The target was a DUF465 domain-containing protein from Alphaproteobacteria. Its site comprised a helical surface rich in arginine and histidine, an adjoining loop and the N-terminal segment. All structures and outcomes described here were computed, not measured.

Target sequence: MSNTPHELAEEFPQHVAAIRHLRATDGHFHRITEAYHEVNRAIHRAETDIEPADDLRMQDMRKRRMALKDEIYGLLSRPETVADEVP

The starting minibinder had 90 residues: SLNSPVPIDNAIAYLQEEIAHVEKDIAEAKADPDVSDEDVQIFEDYKAAKESFLAEFERMKANGEILTRRIIKPVLKVLDALEPKTRDVL

Computed backbone of the complex, before any changes:
Amino acid sequence: MSNTPHELAEEFPQHVAAIRHLRATDGHFHRITEAYHEVNRAIHRAETDIEPADDLRMQDMRKRRMALKDEIYGLLSRPETVADEVP
Amino acid sequence: SLNSPVPIDNAIAYLQEEIAHVEKDIAEAKADPDVSDEDVQIFEDYKAAKESFLAEFERMKANGEILTRRIIKPVLKVLDALEPKTRDVL
């Protein structure tokens, strides 16, 4: 069980199967979701005082996480992605 | 500062969480016929490194030793270098 907030399965619970599939089959999606995991991990480490970051660094990381989440949502919302999920 | 304390209970919980994640990844990798035994071993080695650091931090806590930035920075660096970069379901 994970205590890390903002994991992709938590953010997109209706898309877990699609995320697994696209990570395995689409190199761009894999890279984007890896970038999300990296920045989310860095944020969590800073918030728990494992590896602190100053306010500007935190702002940059949170903006980057939001941008990555928006791109992931866009990729999951494309018509071909939704069609694959439905059938 | 490198001498600044790190909350040792947070570091222990962090490693426990990380180990639980890797255990799930290993189970998924073993169930996937497309994942080689060599790739599974990379995940097993990653888990083993985390377990070794967890045991060290638990020993430090039991002995009342202070975890500092000087100690944890190289640990995180080693773990980040060992992280598997496979294209599997991770």
């Amino acid at each position: 069980m994970s205590n890390t907030p903002h994991e992709l399965a938590e953010e997109f619970p209706q898309h877990v199967a699609a995320i697994r599939h696209l990570r395995a089959t689409d190199g761009h999606f894999h890279r984007i979701t890896e970038a999300y995991h990296e920045v989310n991990r860095a944020i969590h480490r800073a918030e728990t005082d494992i590896e602190p970051a100053d306010d500007l660094r935190m702002q940059d990381m949170r903006k980057r996480r939001m941008a990555l989440k928006d791109e992931i949502y866009g990729l999951l919302s494309r018509p071909e992605t939704v069609a694959d999920e439905v059938p | 500062s490198l001498n600044s304390p790190v909350p040792i209970d947070n570091a222990i919980a962090y490693l426990q969480e990380e180990i639980a994640h890797v255990e799930k990844d290993i189970a998924e990798a073993k169930a996937d016929p497309d994942v080689s035994d060599e790739d599974v071993q990379i995940f097993e080695d990653y888990k083993a490194a985390k377990e070794s650091f967890l045991a060290e931090f638990e020993r430090m806590k039991a002995n009342g030793e202070i975890l500092t930035r000087r100690i944890i920075k190289p640990v995180l660096k080693v773990l980040d270098a060992l992280e598997p970069k496979t294209r599997d379901v991770l």

Each trial mutated the template, meaning the best binder found up to that point.

Trial 1 combined E17Q and I72R. Binder Glu17, in helix 1, lay against target Ser2 and Asn3 and hydrogen-bonded to the Thr4 backbone; Ile72, in helix 3, touched target Ile50. In silico, affinity declined sharply. No reliable pose emerged, so the mutations' effects could not be traced to contacts.

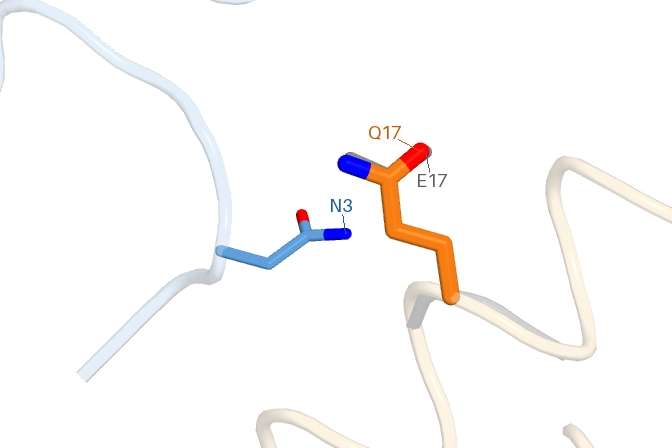
E17Q near target Asn3, with the old binder overlaid on the new pose, the old side chain gray, the new orange and the target blue. In every panel, a dashed line is a polar contact in that particular model; the text counts only contacts that most of the models share.

Trial 2 paired N10Y and H21E in helix 1, where Asn10 hydrogen-bonded to the target's Thr48 backbone and His21 to its Glu7. The result was a decline in predicted binding. Tyr10 rested on target Asp49, and Glu21 on target Asn3, near Glu7. Lost hydrogen bonds or repulsion between the glutamates may have been responsible.

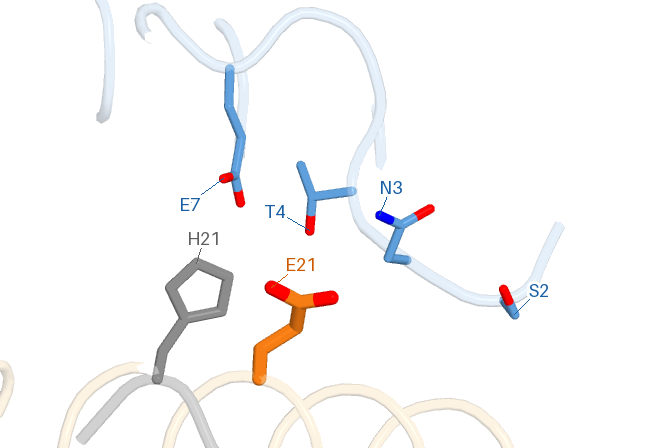
H21E with target Ser2, Asn3, Thr4 and Glu7.

Trial 3 introduced E18Q in helix 1 and I42L in helix 2, replacing residues without lasting target contacts. Per the model, the pair probably enhanced recognition, and both entered the template. Gln18 only grazed target Asn3 and Thr4, and Leu42 stayed out of the interface, so the contacts did not explain the gain.

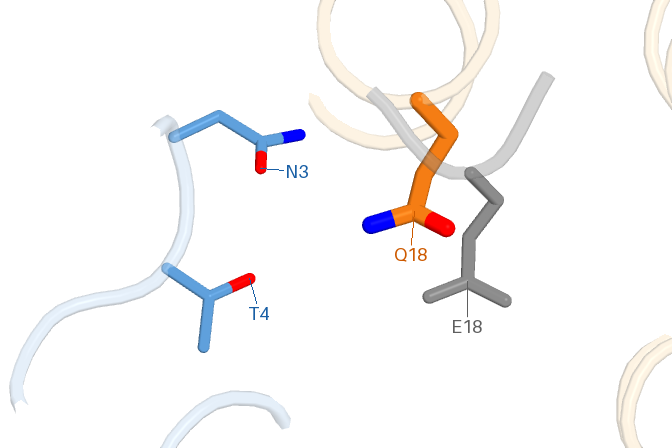
E18Q with target Asn3 and Thr4.

Trial 4 tested D80Q in helix 3, where Asp80 formed salt bridges with target Arg41 and Arg45. Computed affinity declined relative to the template. Gln80 found no stable partner, and the binder shifted. A neutral amide apparently could not replace a carboxylate beside these positive side chains.

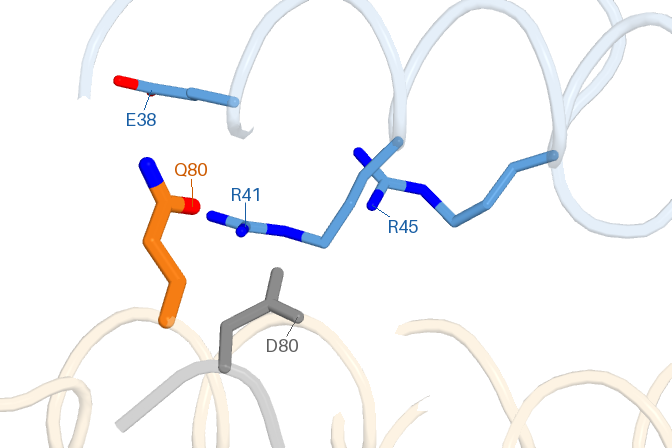
D80Q with target Glu38, Arg41 and Arg45.

Trial 5 combined N10Y and D80Y, replacing the binder's partners for the target's Thr48 backbone and its Arg41 and Arg45. Together they produced a large decline in predicted binding. The binder could not be placed with confidence; exchanging small polar groups for bulky rings may have hurt at either position.

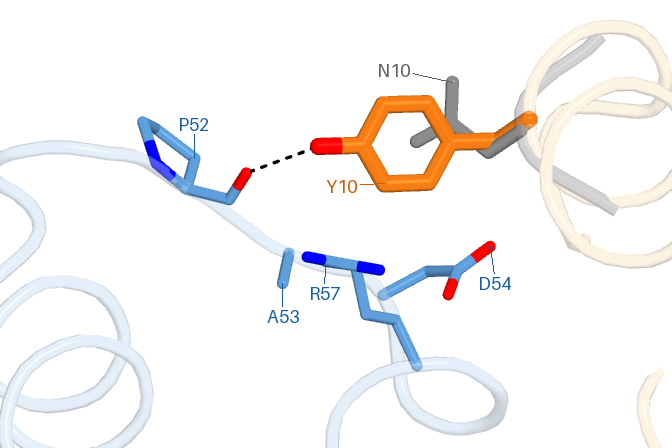
N10Y near target Pro52, Ala53, Asp54 and Arg57, with the old binder overlaid on the new pose.

Trial 6 made L76F and E83Y in helix 3. Leu76 lay against target Arg45, Ile50 and Glu51, while Glu83 hydrogen-bonded to target His37 and paired with Arg41. The model suggested that recognition was impaired. Phe76 kept the same neighbors, and Tyr83 touched target His37 and Arg41 and hydrogen-bonded to Glu7. The missing salt bridge was a plausible cause, although added bulk at position 76 could also have mattered.

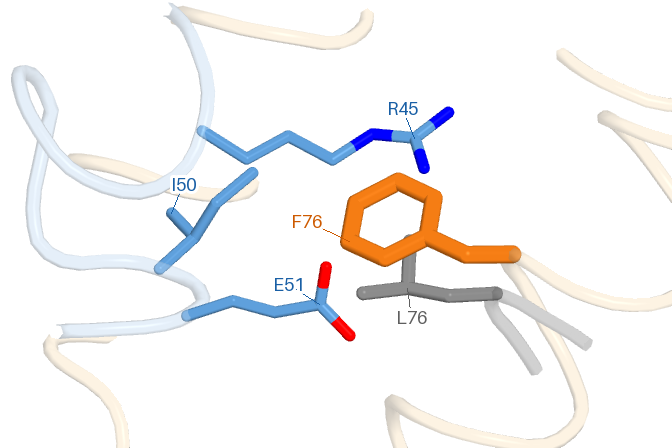
L76F with target Arg45, Ile50 and Glu51.

Trial 7 paired R69F and R87K, also in helix 3. Arg69 brushed target Pro52; Arg87 bonded with target Glu34 and His37 but sat near the target's positive Arg23 and Arg41. In silico, affinity was on par with the template, which was retained. Phe69 met target Glu51, while Lys87 only skimmed target Arg20 and Ala24. Lost attraction and relieved repulsion may have canceled.

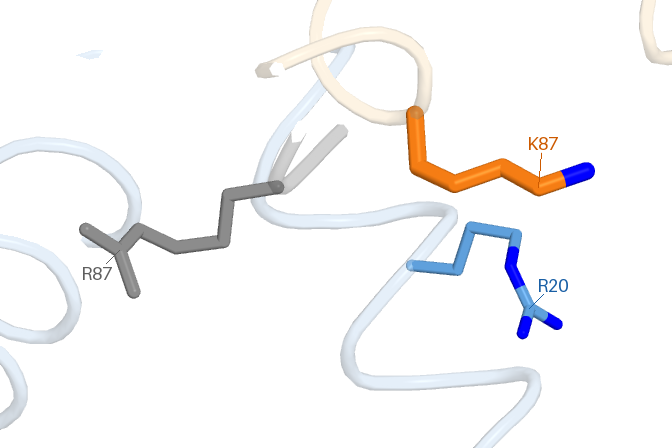
R87K near target Arg20, with the old binder overlaid on the new pose.

Trial 8 tested I72Y at a residue now in light contact with target Ile50. The mutation brought a steep drop in predicted binding. As with arginine here in trial 1, no dependable pose was found, suggesting that the position had little room for a larger, more polar side chain.

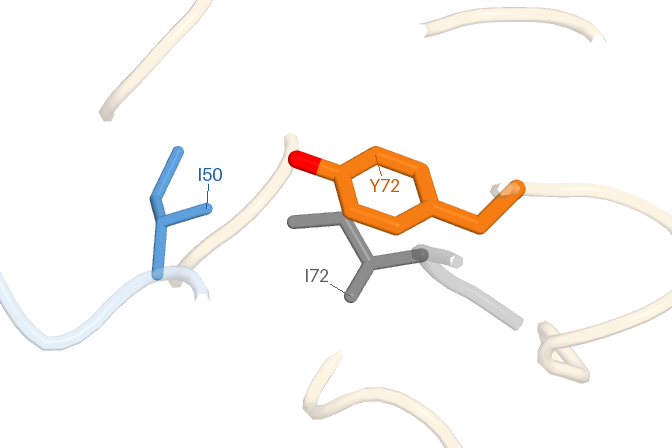
I72Y with target Ile50.

Trial 9 introduced S36T in a loop and K50L in helix 2. Neither original residue consistently touched the target. Per the model, recognition probably improved, and both mutations were carried forward. Thr36 and Leu50 of the binder also lacked steady target contacts, so any benefit was presumably indirect, perhaps through the binder's own fold.

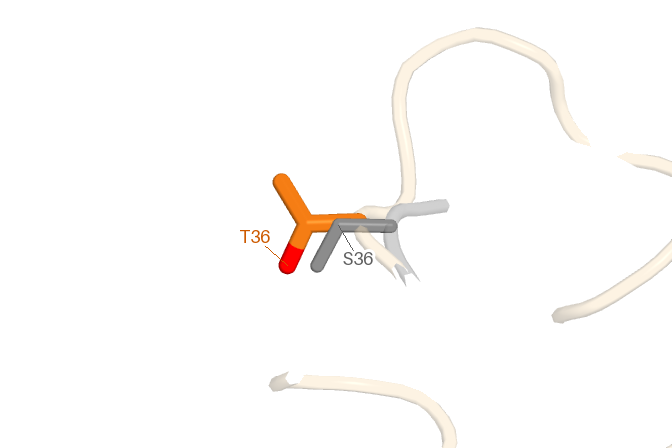
S36T, with no target residue near enough to draw.

Trial 10 tested H21D. In this template, His21 made only glancing contact with target Asn3. Computed affinity improved, and Asp21 joined the template. It nestled against target Ser2 and Asn3, hydrogen-bonding to both and to the Asn3 backbone. A short carboxylate seemed well matched to the hydrogen-bond donors of this N-terminal segment.

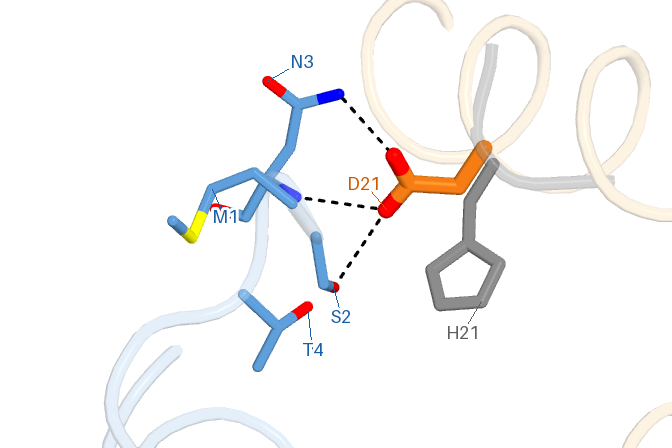
H21D with target Met1, Ser2, Asn3 and Thr4.

Trial 11 combined E17D and K24R in helix 1. Glu17 had a backbone hydrogen bond with target Asn3 and also bonded to His44, while Lys24 bonded to the target's Met1 backbone. The pair gave no real shift in predicted binding and was not kept. Asp17 held target Asn3 but lost His44, and Arg24 preserved the Met1 bond. Keeping both charges and the N-terminal contacts may have sufficed.

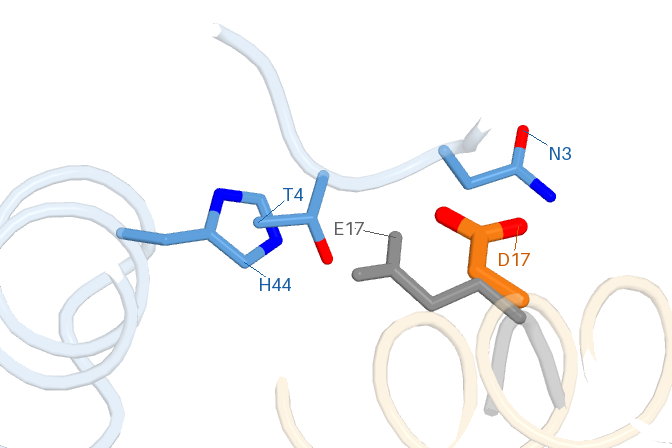
E17D with target Asn3, Thr4 and His44.

Trial 12 made Q18H and D21N. Gln18 lightly touched target Thr4, and Asp21 held target Ser2 and Asn3. According to the model, recognition was probably much impaired. His18 still grazed Thr4, but Asn21 retained only Ser2, and binder Glu17 lost its hydrogen bonds to target Asn3 and His44. Removing the charge at position 21 may have loosened this network, though His18 could have contributed.

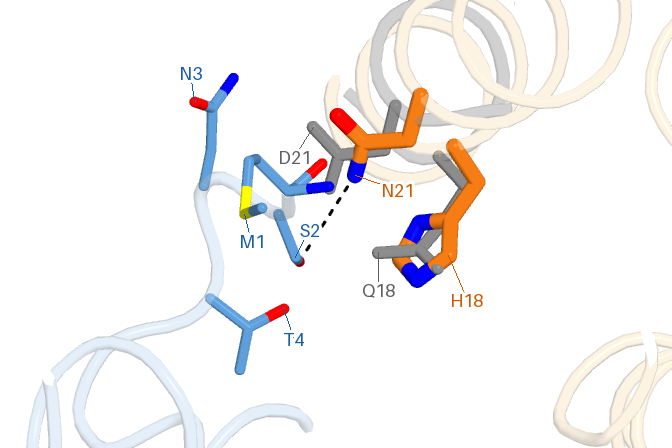
D21N and Q18H with target Met1, Ser2, Asn3 and Thr4.

Trial 13 tested Y14Q in helix 1. Tyr14 lay across target His44, Arg45 and Ile50 and hydrogen-bonded to Arg45. In silico, affinity fell far below that of the template. Gln14 touched target His44 and bonded to Thr48, but the binder moved, and its Glu17 and Asp21 lost hydrogen bonds. The broad aromatic ring probably helped seat the whole helix.

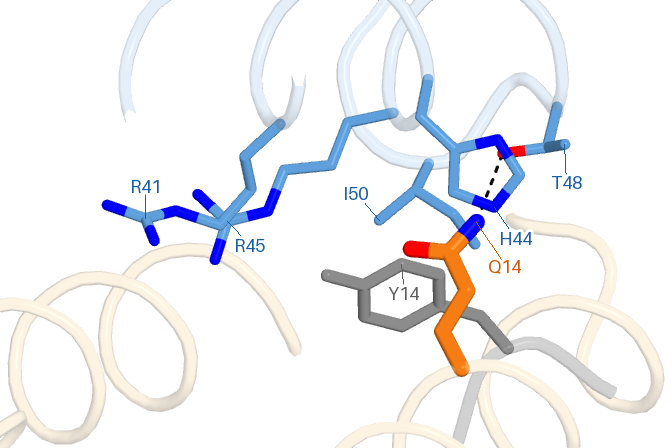
Y14Q with target Arg41, His44, Arg45, Thr48 and Ile50.

Trial 14 paired N10K and D21E, replacing residues bonded to the target's Thr48 backbone and to its Ser2 and Asn3, respectively. A large decline in predicted binding followed. Lys10 traded its hydrogen bond for a salt bridge with target Asp49, while Glu21 bonded to target Thr4 and approached the negative Glu7. Both longer side chains may have overshot their original partners, a change the new salt bridge did not appear to offset.

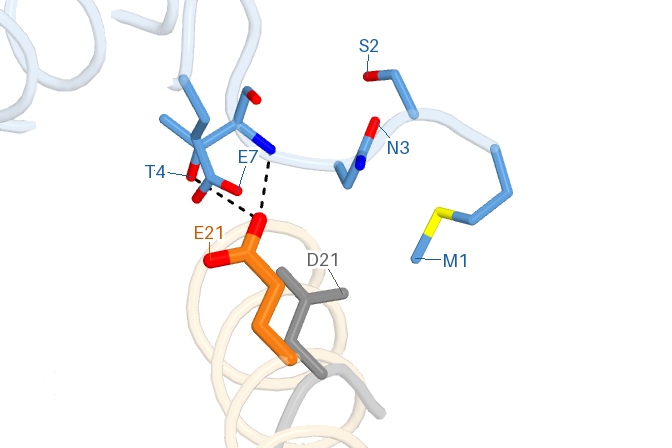
D21E with target Met1 through Thr4 and Glu7.

Trial 15 combined D21E with Y46A. Asp21 engaged target Ser2 and Asn3, whereas Tyr46, in helix 2, had no persistent target contact. The model indicated severely impaired recognition. Glu21 touched Ser2 but hydrogen-bonded only to the Asn3 backbone, and Ala46 stayed outside the interface. Glutamate again looked too long, although removing the tyrosine ring might also have disturbed the binder's fold.

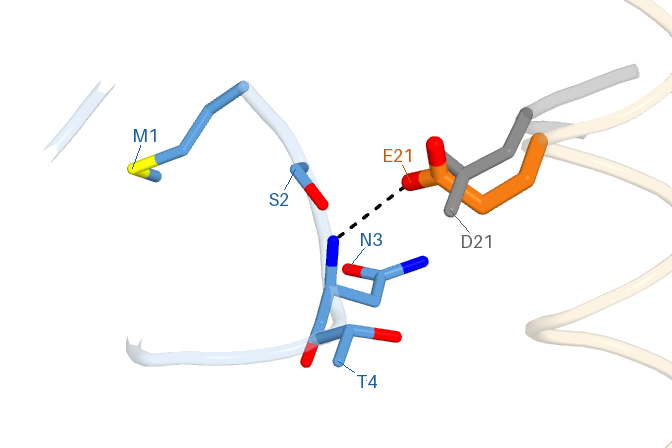
D21E with target Met1, Ser2, Asn3 and Thr4.

Trial 16 tested A11Y in helix 1, where Ala11 just reached target Ile50. Computed affinity declined steeply. Tyr11 pressed against Ile50 and bonded to its backbone, but the pose changed, and binder Val6, Pro7 and Asn10 lost their respective contacts with target Ile50, Asp49 and Thr48. The ring probably wedged these residues away from the target's loop.

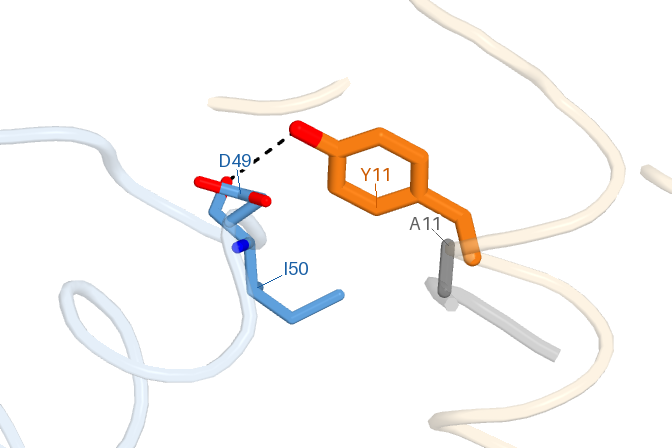
A11Y with target Asp49 and Ile50.

The best design was the template established in trial 10, carrying E18Q, H21D, S36T, I42L and K50L. It was predicted to bind far better than the starting design, with a confidently modeled interface.

Final sequence: SLNSPVPIDNAIAYLQEQIADVEKDIAEAKADPDVTDEDVQLFEDYKAALESFLAEFERMKANGEILTRRIIKPVLKVLDALEPKTRDVL

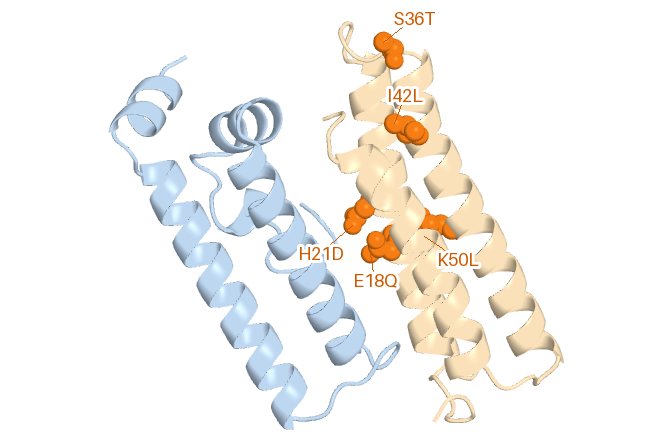
The final complex, with the target pale blue, the binder pale orange and side chains that differ from the start as orange spheres.

The predictions favored a binder that engaged this target through helices 1 and 3. In helix 1, they favored an aromatic Tyr14 across target His44, Arg45 and Ile50, and a short, acidic Asp21 at target Ser2 and Asn3. Binder Glu17 and Lys24 added N-terminal hydrogen bonds and tolerated a joint, charge-preserving replacement, while the compact Val6, Pro7 and Asn10 met the target's loop. In helix 3, the preferred design offered Asp80 to target Arg41 and Arg45, supported by the acidic Glu83 and aliphatic Leu76. Farther along, binder Arg87 and Asp88 paired with target Glu34 and Arg23, though Arg87 appeared replaceable and Asp88 went untested.

The predictions disfavored bulky residues at binder positions 11 and 72, loss of the ring at 14 and loss of the charge at 80. Paired mutations also argued, less conclusively, against larger residues at 10 and a longer or neutral substitute for Asp21. Overall, they favored side chains whose length and charge fitted the site without displacing neighboring contacts.